Side-chain swaps in an antibody Fv modelled against a bacterial DUF1444 family protein

The starting design was an antibody Fv whose VH and VL loops sat across a helix and the neighbouring loops and strands of a bacterial DUF1444 family protein. All structures and changes in binding described here were computed from predicted interfaces, not measured.

Target sequence: MYTYLQNRHLFEEGFTEDGLHSTALANLSLIPYKIHANSNIFSIIAGGDFEASMVLNKHILKYINKHFKCGVVAAIPARDIFAFAPVGEMPALRELNDVVERVGDTQDHPLVKWLIRYDGSHWSRLDG

Starting design: VH: EVHLQQSGPELVKPGASVKMSCKTSGYVSTYSYIHWMKQSHGKSLEWIGGIKTYNGGATYNQKFKVRATLTVGRSSSTAYMDLRSLTSEDSAVYYCVRPLGRGGRVKPVWGAGTTVTVSS VL: DIVLTQSPGSLTVSLGQRATISCRASESVTSYGINWMHWYQQKPGQSPKLLIYRGYRLGFGIPARFNGSGSGTDFALTINPVEADDVATYFCQQVNQKPHTFGGGTKLEIK

Predicted complex (target, then binder):
């Protein structure tokens, strides 16, 4: 709950309104998911309604902390997309930006239009 | 409510150029594209290219890249397509499309189309 | 370029029945866990209308009797039950890579 409030500043519009329900937020850890490796990045697959919200899933954050000790960079440009990669890999960074661009080709208001970074405790905007 | 107003029909001779317009009315996001599509009578759609409305950055289908130029008039909320060296194969309806949506929902807006007829 | 092959080219169904339209891609249009395939309906003299985006998601205001399915190279649009208003041509579109490409279309008629 506190982490949710600290992270909401990452979202411009819509994510708080469309991608998060109070019930779904309380039950994020119950949503089945897979982590899929794909070229230079990883994707969360969770049925198409809650992928972006899974940035708040404690089990995923523990997995990230265990396997990516320098943190990750991520893209959540739509509610059905959560992609991430280890910090410091330029091909992965380019691929994450391509995911954001591809969503922009199909809608004029991405959920989050920039990349975000997880430092082991908090998400923040990559450029600030 | 967002509307795309496309310029009127064009009847031209082979070898001519046409410049068609697509004016947006209503409120839209600053991070948006306008796509251009070609549809010959009774046939499917072809993607010509897309242009970012906020900076004029364009990408093209290589099939059309030599003869098509996409531009935007940022102050007028109008996108343009200049199509050059027309042949009878260019006779088609040309659509502009603005991909609109929010929070993962998609609701694209299509113009009514500009009919281009190249005389045989 | 990714080639999309629709089948059948036309089909005739009775009111209230199920119609199924296939779209096959020459290479996968699935990446990042997303099916980058859209479906459109077009009636004569009108602009295309989005039905299904990203494989299975209903477009805005589209009734649930339209259903998208499939992944990778094989996709389908199912209409069940078919209503009189569904007489149209249907197109698939991939946006997994540029140039974005469309299928050849399927005309649906009611008998």
């Amino acid at each position: 709950m506190y982490t949710y409030l600290q992270n909401r500043h990452l979202f411009e519009e819509g994510f708080t309104e469309d991608g998060l329900h109070s019930t779904a937020l309380a039950n994020l850890s119950l949503i089945p998911y897979k982590i899929h490796a794909n070229s230079n990045i990883f994707s969360i697959i969770a049925g198409g309604d809650f992928e972006a919200s899974m940035v708040l899933n404690k089990h995923i954050l523990k997995y990230i902390n265990k396997h990516f000790k320098c943190g990750v960079v991520a893209a959540i440009p739509a509610r059905d997309i959560f992609a991430f990669a280890p910090v410091g890999e330029m091909p992965a960074l380019r691929e994450l930006n391509d995911v954001v661009e591809r969503v922009g080709d199909t809608q004029d208001h991405p959920l989050v239009k920039w990349l975000i970074r997880y430092d082991g405790s908090h998400w923040s905007r990559l450029d600030g | 409510e967002v509307h795309l107003q496309q310029s009127g029909p064009e009847l031209v001779k082979p070898g001519a150029s046409v410049k068609m317009s697509c004016k947006t009315s209503g409120y839209v996001s600053t991070y948006s594209y306008i796509h251009w599509m070609k549809q010959s009578h009774g046939k499917s759609l072809e993607w010509i290219g897309g242009i970012k409305t906020y900076n004029g950055g364009a990408t093209y289908n290589q099939k059309f890249k030599v003869r098509a130029t996409l531009t935007v008039g940022r102050s007028s909320s109008t996108a343009y397509m200049d199509l050059r060296s027309l042949t009878s194969e260019d006779s088609a309806v040309y659509y502009c499309v603005r991909p609109l949506g929010r929070g993962g929902r998609v609701k694209p807006v299509w113009g009514a189309g500009t009919t281009v007829t190249v005389s045989s | 370029d990714i080639v999309l092959t629709q089948s059948p080219g036309s089909l005739t169904v009775s009111l209230g029945q199920r119609a199924t339209i296939s779209c096959r891609a020459s290479e996968s249009v699935t990446s990042y866990g997303i099916n980058w395939m859209h479906w459109y309906q077009q009636k004569p003299g009108q602009s295309p209308k989005l039905l299904i985006y990203r494989g299975y998601r209903l477009g805005f205001g589209i009734p649930a009797r339209f259903n998208g399915s499939g992944s990778g190279t094989d996709f389908a649009l199912t209409i069940n039950p078919v209503e009189a208003d569904d007489v149209a041509t249907y197109f698939c579109q991939q946006v997994n890579q540029k140039p974005h490409t469309f299928g050849g279309g399927t005309k649906l008629e009611i008998k």

Numbering is sequential along each chain; binder residues carry VH or VL, and unprefixed residues are the target's. VH met an acidic stretch, with VH K52 at E101, VH Y33 and VH H35 at D105, and VH S29 at D108. VL Y32 lay against I41, E95 and V99, VL W36 rested on R102, and VL R54 and VL R57 paired with D80.

Design 1 combined VL Y32H and VL R57L, and the modelled interaction became much weaker. The tyrosine had lain on N38, I41 and V99 and hydrogen-bonded to E95, while the arginine had formed salt bridges with D49 and D80. No reliable pose emerged, so the smaller ring, the lost charge or both could have been responsible. The start remained the parent sequence, the best so far and the basis for further swaps.

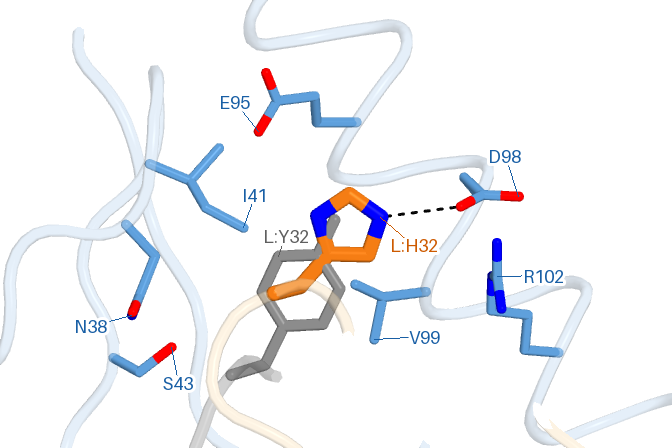
VL Y32H near I41, E95 and V99, with the old side chain gray, the new one orange and target residues blue. Each close-up shows one of several predicted models, with close polar atoms joined by dashes; the discussion ignores those that don't recur across predictions.

Design 2 carried VH Y33K and VH V106S, which left the modelled interaction about the same. Lysine replaced the tyrosine's hydrogen bond to D105 with salt bridges to E101 and D105, and serine gave up the valine's faint contact with T106 and Q107. Contacts with D108 were lost nearby, perhaps offsetting the better charge match. Neither swap was kept.

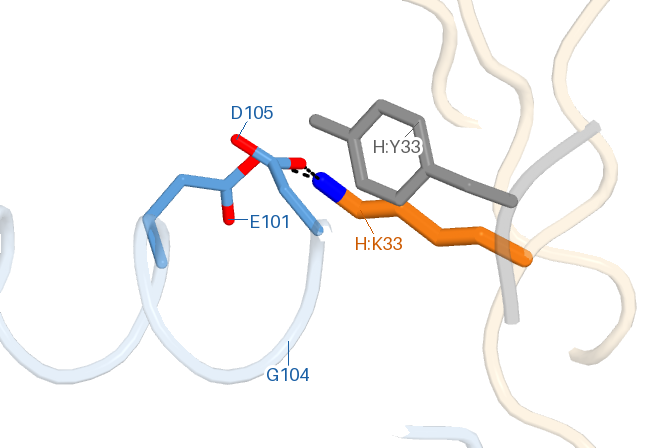
VH Y33K beside E101, G104 and D105.

With VL W36A and VL R54Y, design 3 had a far weaker modelled interaction and was discarded. Alanine removed the indole that had rested on R102, and tyrosine removed the charge paired with D80. A broad aromatic face generally suits an arginine neighbour, but the variant could not be placed confidently, leaving its new contacts unknown.

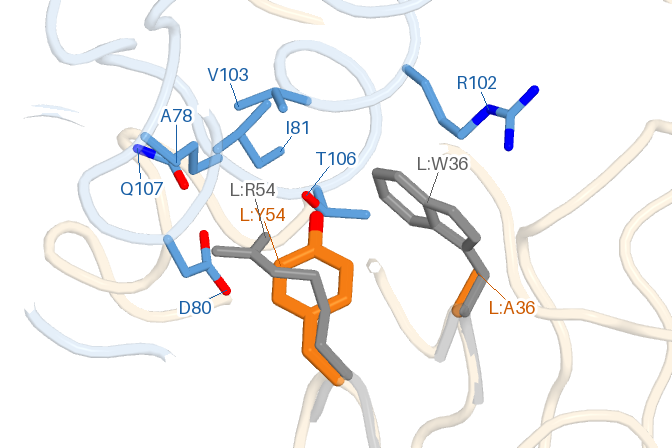
VL W36A and VL R54Y, laid onto the parent pose near D80, I81 and R102.

Design 4 introduced VL W36Y and VL R54H, and the modelled interaction again weakened sharply. Tyrosine offered R102 a smaller ring than tryptophan had, while histidine, shorter than arginine and mostly neutral, was unlikely to preserve the salt bridge to D80. No dependable pose was available to check either inference, and the parent sequence stood.

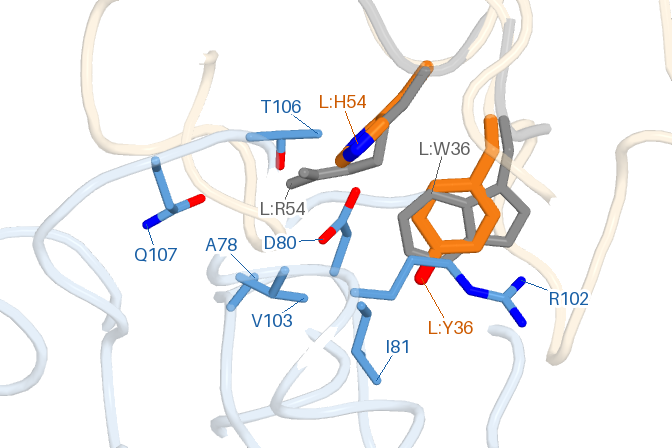
VL W36Y and VL R54H, laid onto the parent pose near D80, R102 and T106.

VH R102Y and VL Y32D, in design 5, made the modelled interaction much weaker and were dropped. VH R102 had only grazed H109, whereas VL Y32 had been closely engaged. Aspartate would leave I41 and V99 less covered and bring a negative charge toward E95, making it the likelier cause, although the resulting pose was uncertain.

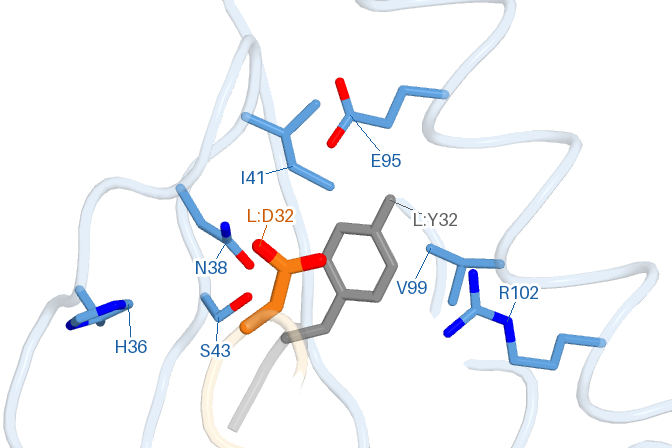
VL Y32D, laid onto the parent pose among N38, I41, E95 and V99.

Design 6 paired VH G104S with VL R54Q, and the modelled interaction was essentially unchanged. Glutamine lost the salt bridge to D80, and serine made no lasting contact where glycine had brushed Q107. The surrounding VH loop gained contacts with Q107 and exchanged others at D108, which may have compensated. The parent sequence was retained.

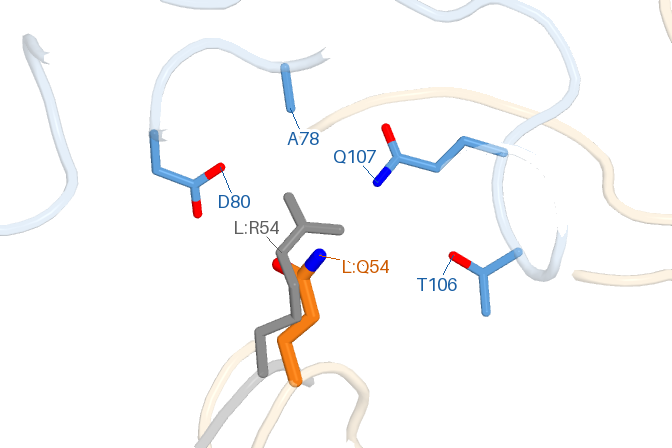
VL R54Q beside A78, D80, T106 and Q107.

In design 7, VH L100V and VH R105K strengthened the modelled interaction. Valine touched D108 more lightly than leucine had, and lysine made no steady contact where arginine had sat close to the like-charged R79. Meanwhile VH G101 gained a backbone hydrogen bond with H109, and VH V106 settled against Q107. Reduced repulsion and a better-seated loop were plausible explanations, though neither swap was tested alone. This became the parent sequence.

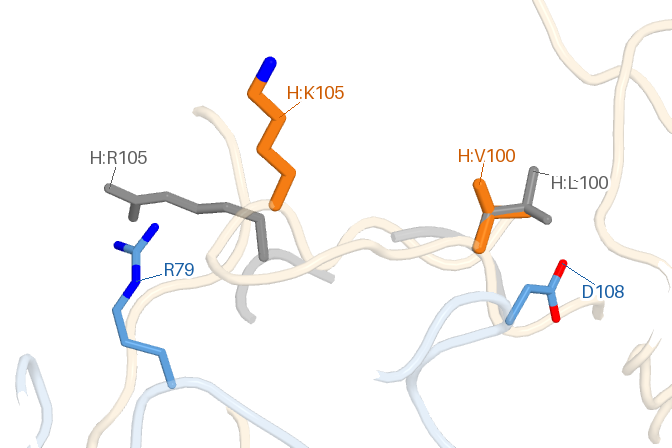
VH L100V and VH R105K with R79 and D108.

Design 8, carrying VL S31L and VL R54Y, gave a weaker modelled interaction than the new parent sequence and was set aside. Leucine, like serine, only skimmed R102. Tyrosine lay against D80, I81 and Q107 and hydrogen-bonded to T106 and Q107, but the D80 salt bridge disappeared, as did the bond between VH G101 and H109. Because design 6 had tolerated losing that salt bridge, charge alone did not explain the result.

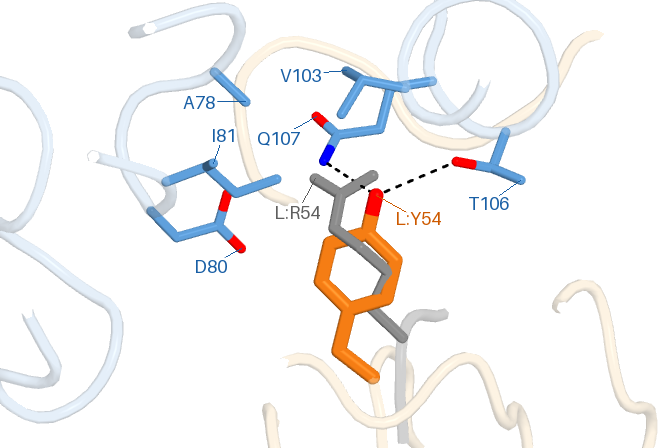
VL R54Y among D80, I81, T106 and Q107.

Design 9 brought together VH G103S and VL W36V, and the modelled interaction grew far weaker. The glycine backbone had hydrogen-bonded to Q107, and a side chain might have disturbed that turn. Valine, for its part, could not offer R102 the tryptophan's flat face. As with the earlier replacements of VL W36, no trustworthy pose resulted, and the swaps were rejected.

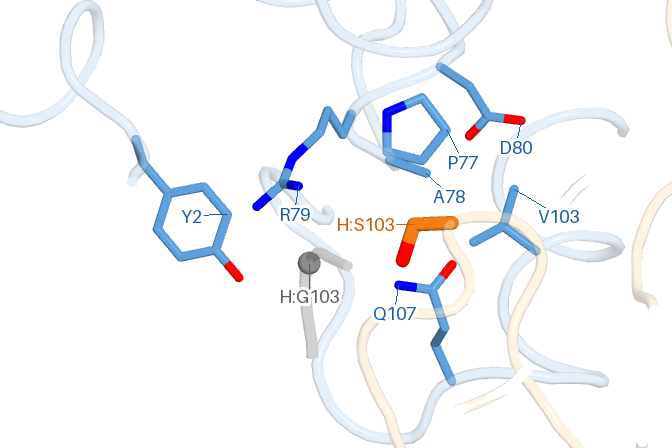
VH G103S, laid onto the parent pose near A78, R79, D80 and Q107.

The swaps in design 10 were VH S29H and VL Y32R; the modelled interaction weakened greatly, and neither was kept. Serine had hydrogen-bonded to the D108 backbone, and in this parent sequence the tyrosine covered I41, E95 and V99 and bonded to D98. Arginine might have suited the acids but not the nonpolar surface, or histidine might have crowded D108. The pose was too uncertain to decide.

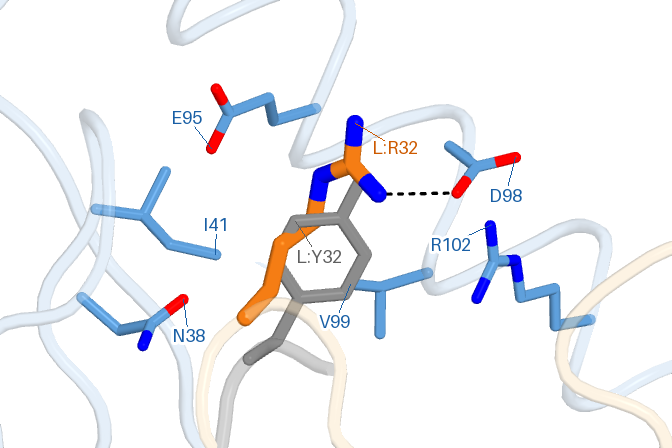
VL Y32R near I41, E95, D98 and V99.

For design 11, with VL W36K and VL R57F, the modelled interaction was much weaker. Lysine put a positive charge where tryptophan had lain on R102, inviting repulsion, and phenylalanine could not reproduce the arginine's salt bridge to D80. The new contacts could not be established, and the parent sequence stayed in place.

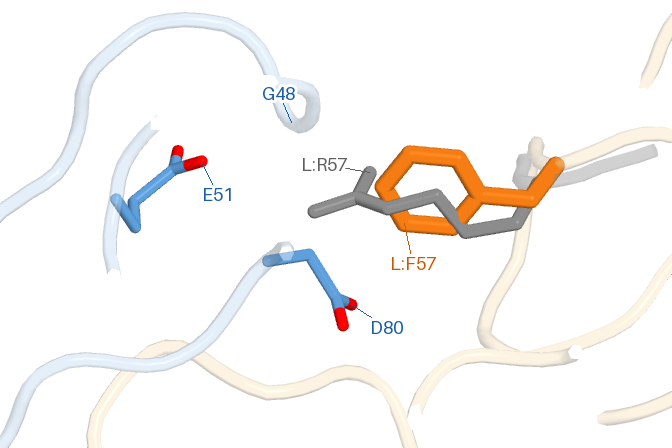
VL R57F, laid onto the parent pose beside G48, E51 and D80.

Design 12 combined VH Y33R and VH G104S, and the modelled interaction became stronger. The tyrosine had no stable contact in the parent sequence, whereas arginine formed salt bridges with E101 and D105, hydrogen-bonded to the E101 backbone and lay against G104. Serine, like glycine, scarcely reached R79. The contacts pointed to arginine, but lysine had made the same salt bridges in design 2 without a net gain, so the backbone bond or the differing accompanying swaps may have mattered. Both swaps entered the parent sequence.

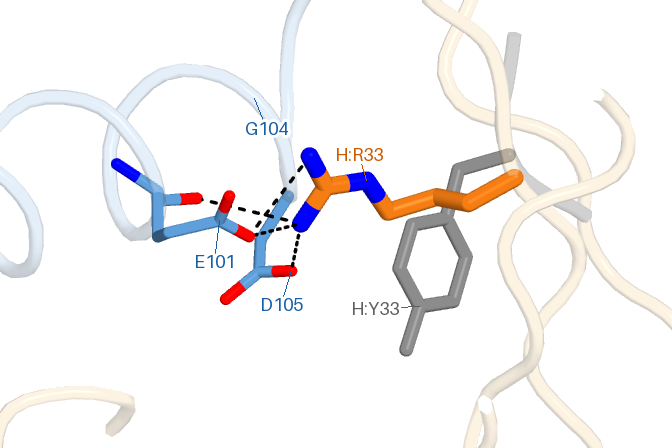
VH Y33R beside E101, G104 and D105.

VH G101L and VL R57L, in design 13, made the modelled interaction stronger again and were carried forward. VH L101 rested on Q107 and kept a hydrogen bond to D108, while giving up the glycine's backbone pairing with D108 and H109. VL L57 lay against G48 and D80, losing the D80 salt bridge but also the like-charge approach to R79, which now hydrogen-bonded to VH S104. Added packing and reduced repulsion may together have outweighed the lost polar contacts. The tolerance of VL R57L here also suggested that VL Y32H had been the main problem in design 1.

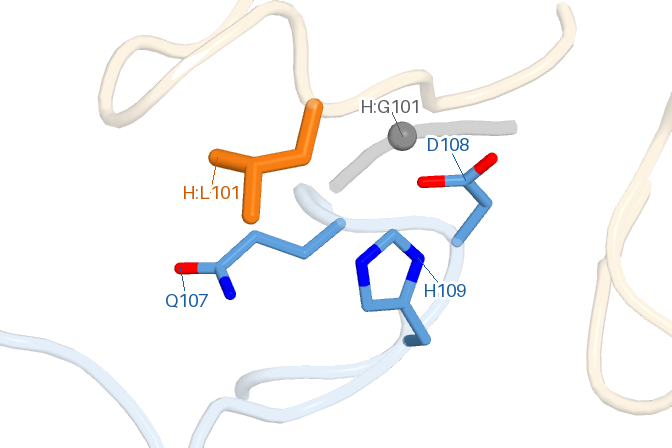
VH G101L with Q107, D108 and H109.

Design 14 carried VH S104D and VL Y32D, and its modelled interaction was weaker. VH D104 turned the serine's hydrogen bond with R79 into a salt bridge. VL D32 still touched I41 and hydrogen-bonded to N38, but lost the tyrosine's contacts with D98, V99 and R102 and sat close to the negatively charged E95. Those costs probably exceeded any benefit at R79, and neither swap was adopted.

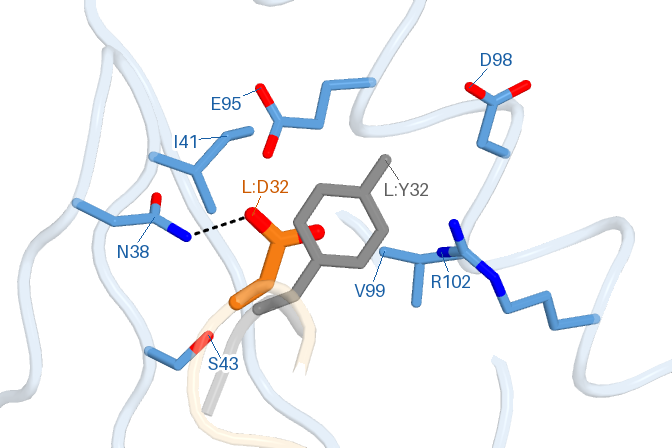
VL Y32D among N38, I41, E95, D98, V99 and R102.

The best design overall was design 13, whose modelled interaction was much stronger than that of the start. It carried VH Y33R, VH L100V, VH G101L, VH G104S, VH R105K and VL R57L.

Its sequence: VH: EVHLQQSGPELVKPGASVKMSCKTSGYVSTYSRIHWMKQSHGKSLEWIGGIKTYNGGATYNQKFKVRATLTVGRSSSTAYMDLRSLTSEDSAVYYCVRPVLRGSKVKPVWGAGTTVTVSS VL: DIVLTQSPGSLTVSLGQRATISCRASESVTSYGINWMHWYQQKPGQSPKLLIYRGYLLGFGIPARFNGSGSGTDFALTINPVEADDVATYFCQQVNQKPHTFGGGTKLEIK

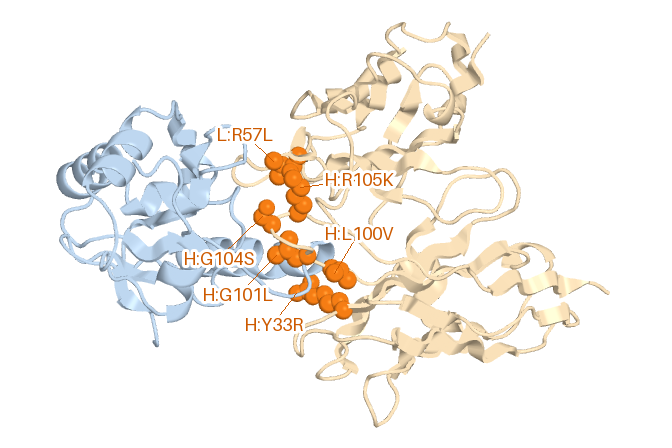
The whole final complex, with the target pale blue, the binder pale orange and side chains that differ from the start shown as orange spheres.

The predictions favored aromatic anchors on VL: VL Y32 spread over I41, E95 and V99 with a hydrogen bond to D98, and VL W36 against R102. Every design that replaced either had a weaker modelled interaction, even when the replacement was another ring, although each such swap came with a partner. On VH, they favored positive charge facing E101 and D105, supplied by VH R33 and, at E101, the unchanged VH K52. VH H35 at D105 and VH S29 at D108 added hydrogen bonds.

Around R79, D80 and Q107, the predictions favored a mixed surface: leucines at VH 101 and VL 57 for packing, a small polar serine at VH 104 for R79, and VL R54 paired with D80, though glutamine there was tolerated in one pairing. The features to avoid appeared to be smaller or charged side chains at the aromatic anchors, and arginines crowding the target's R79.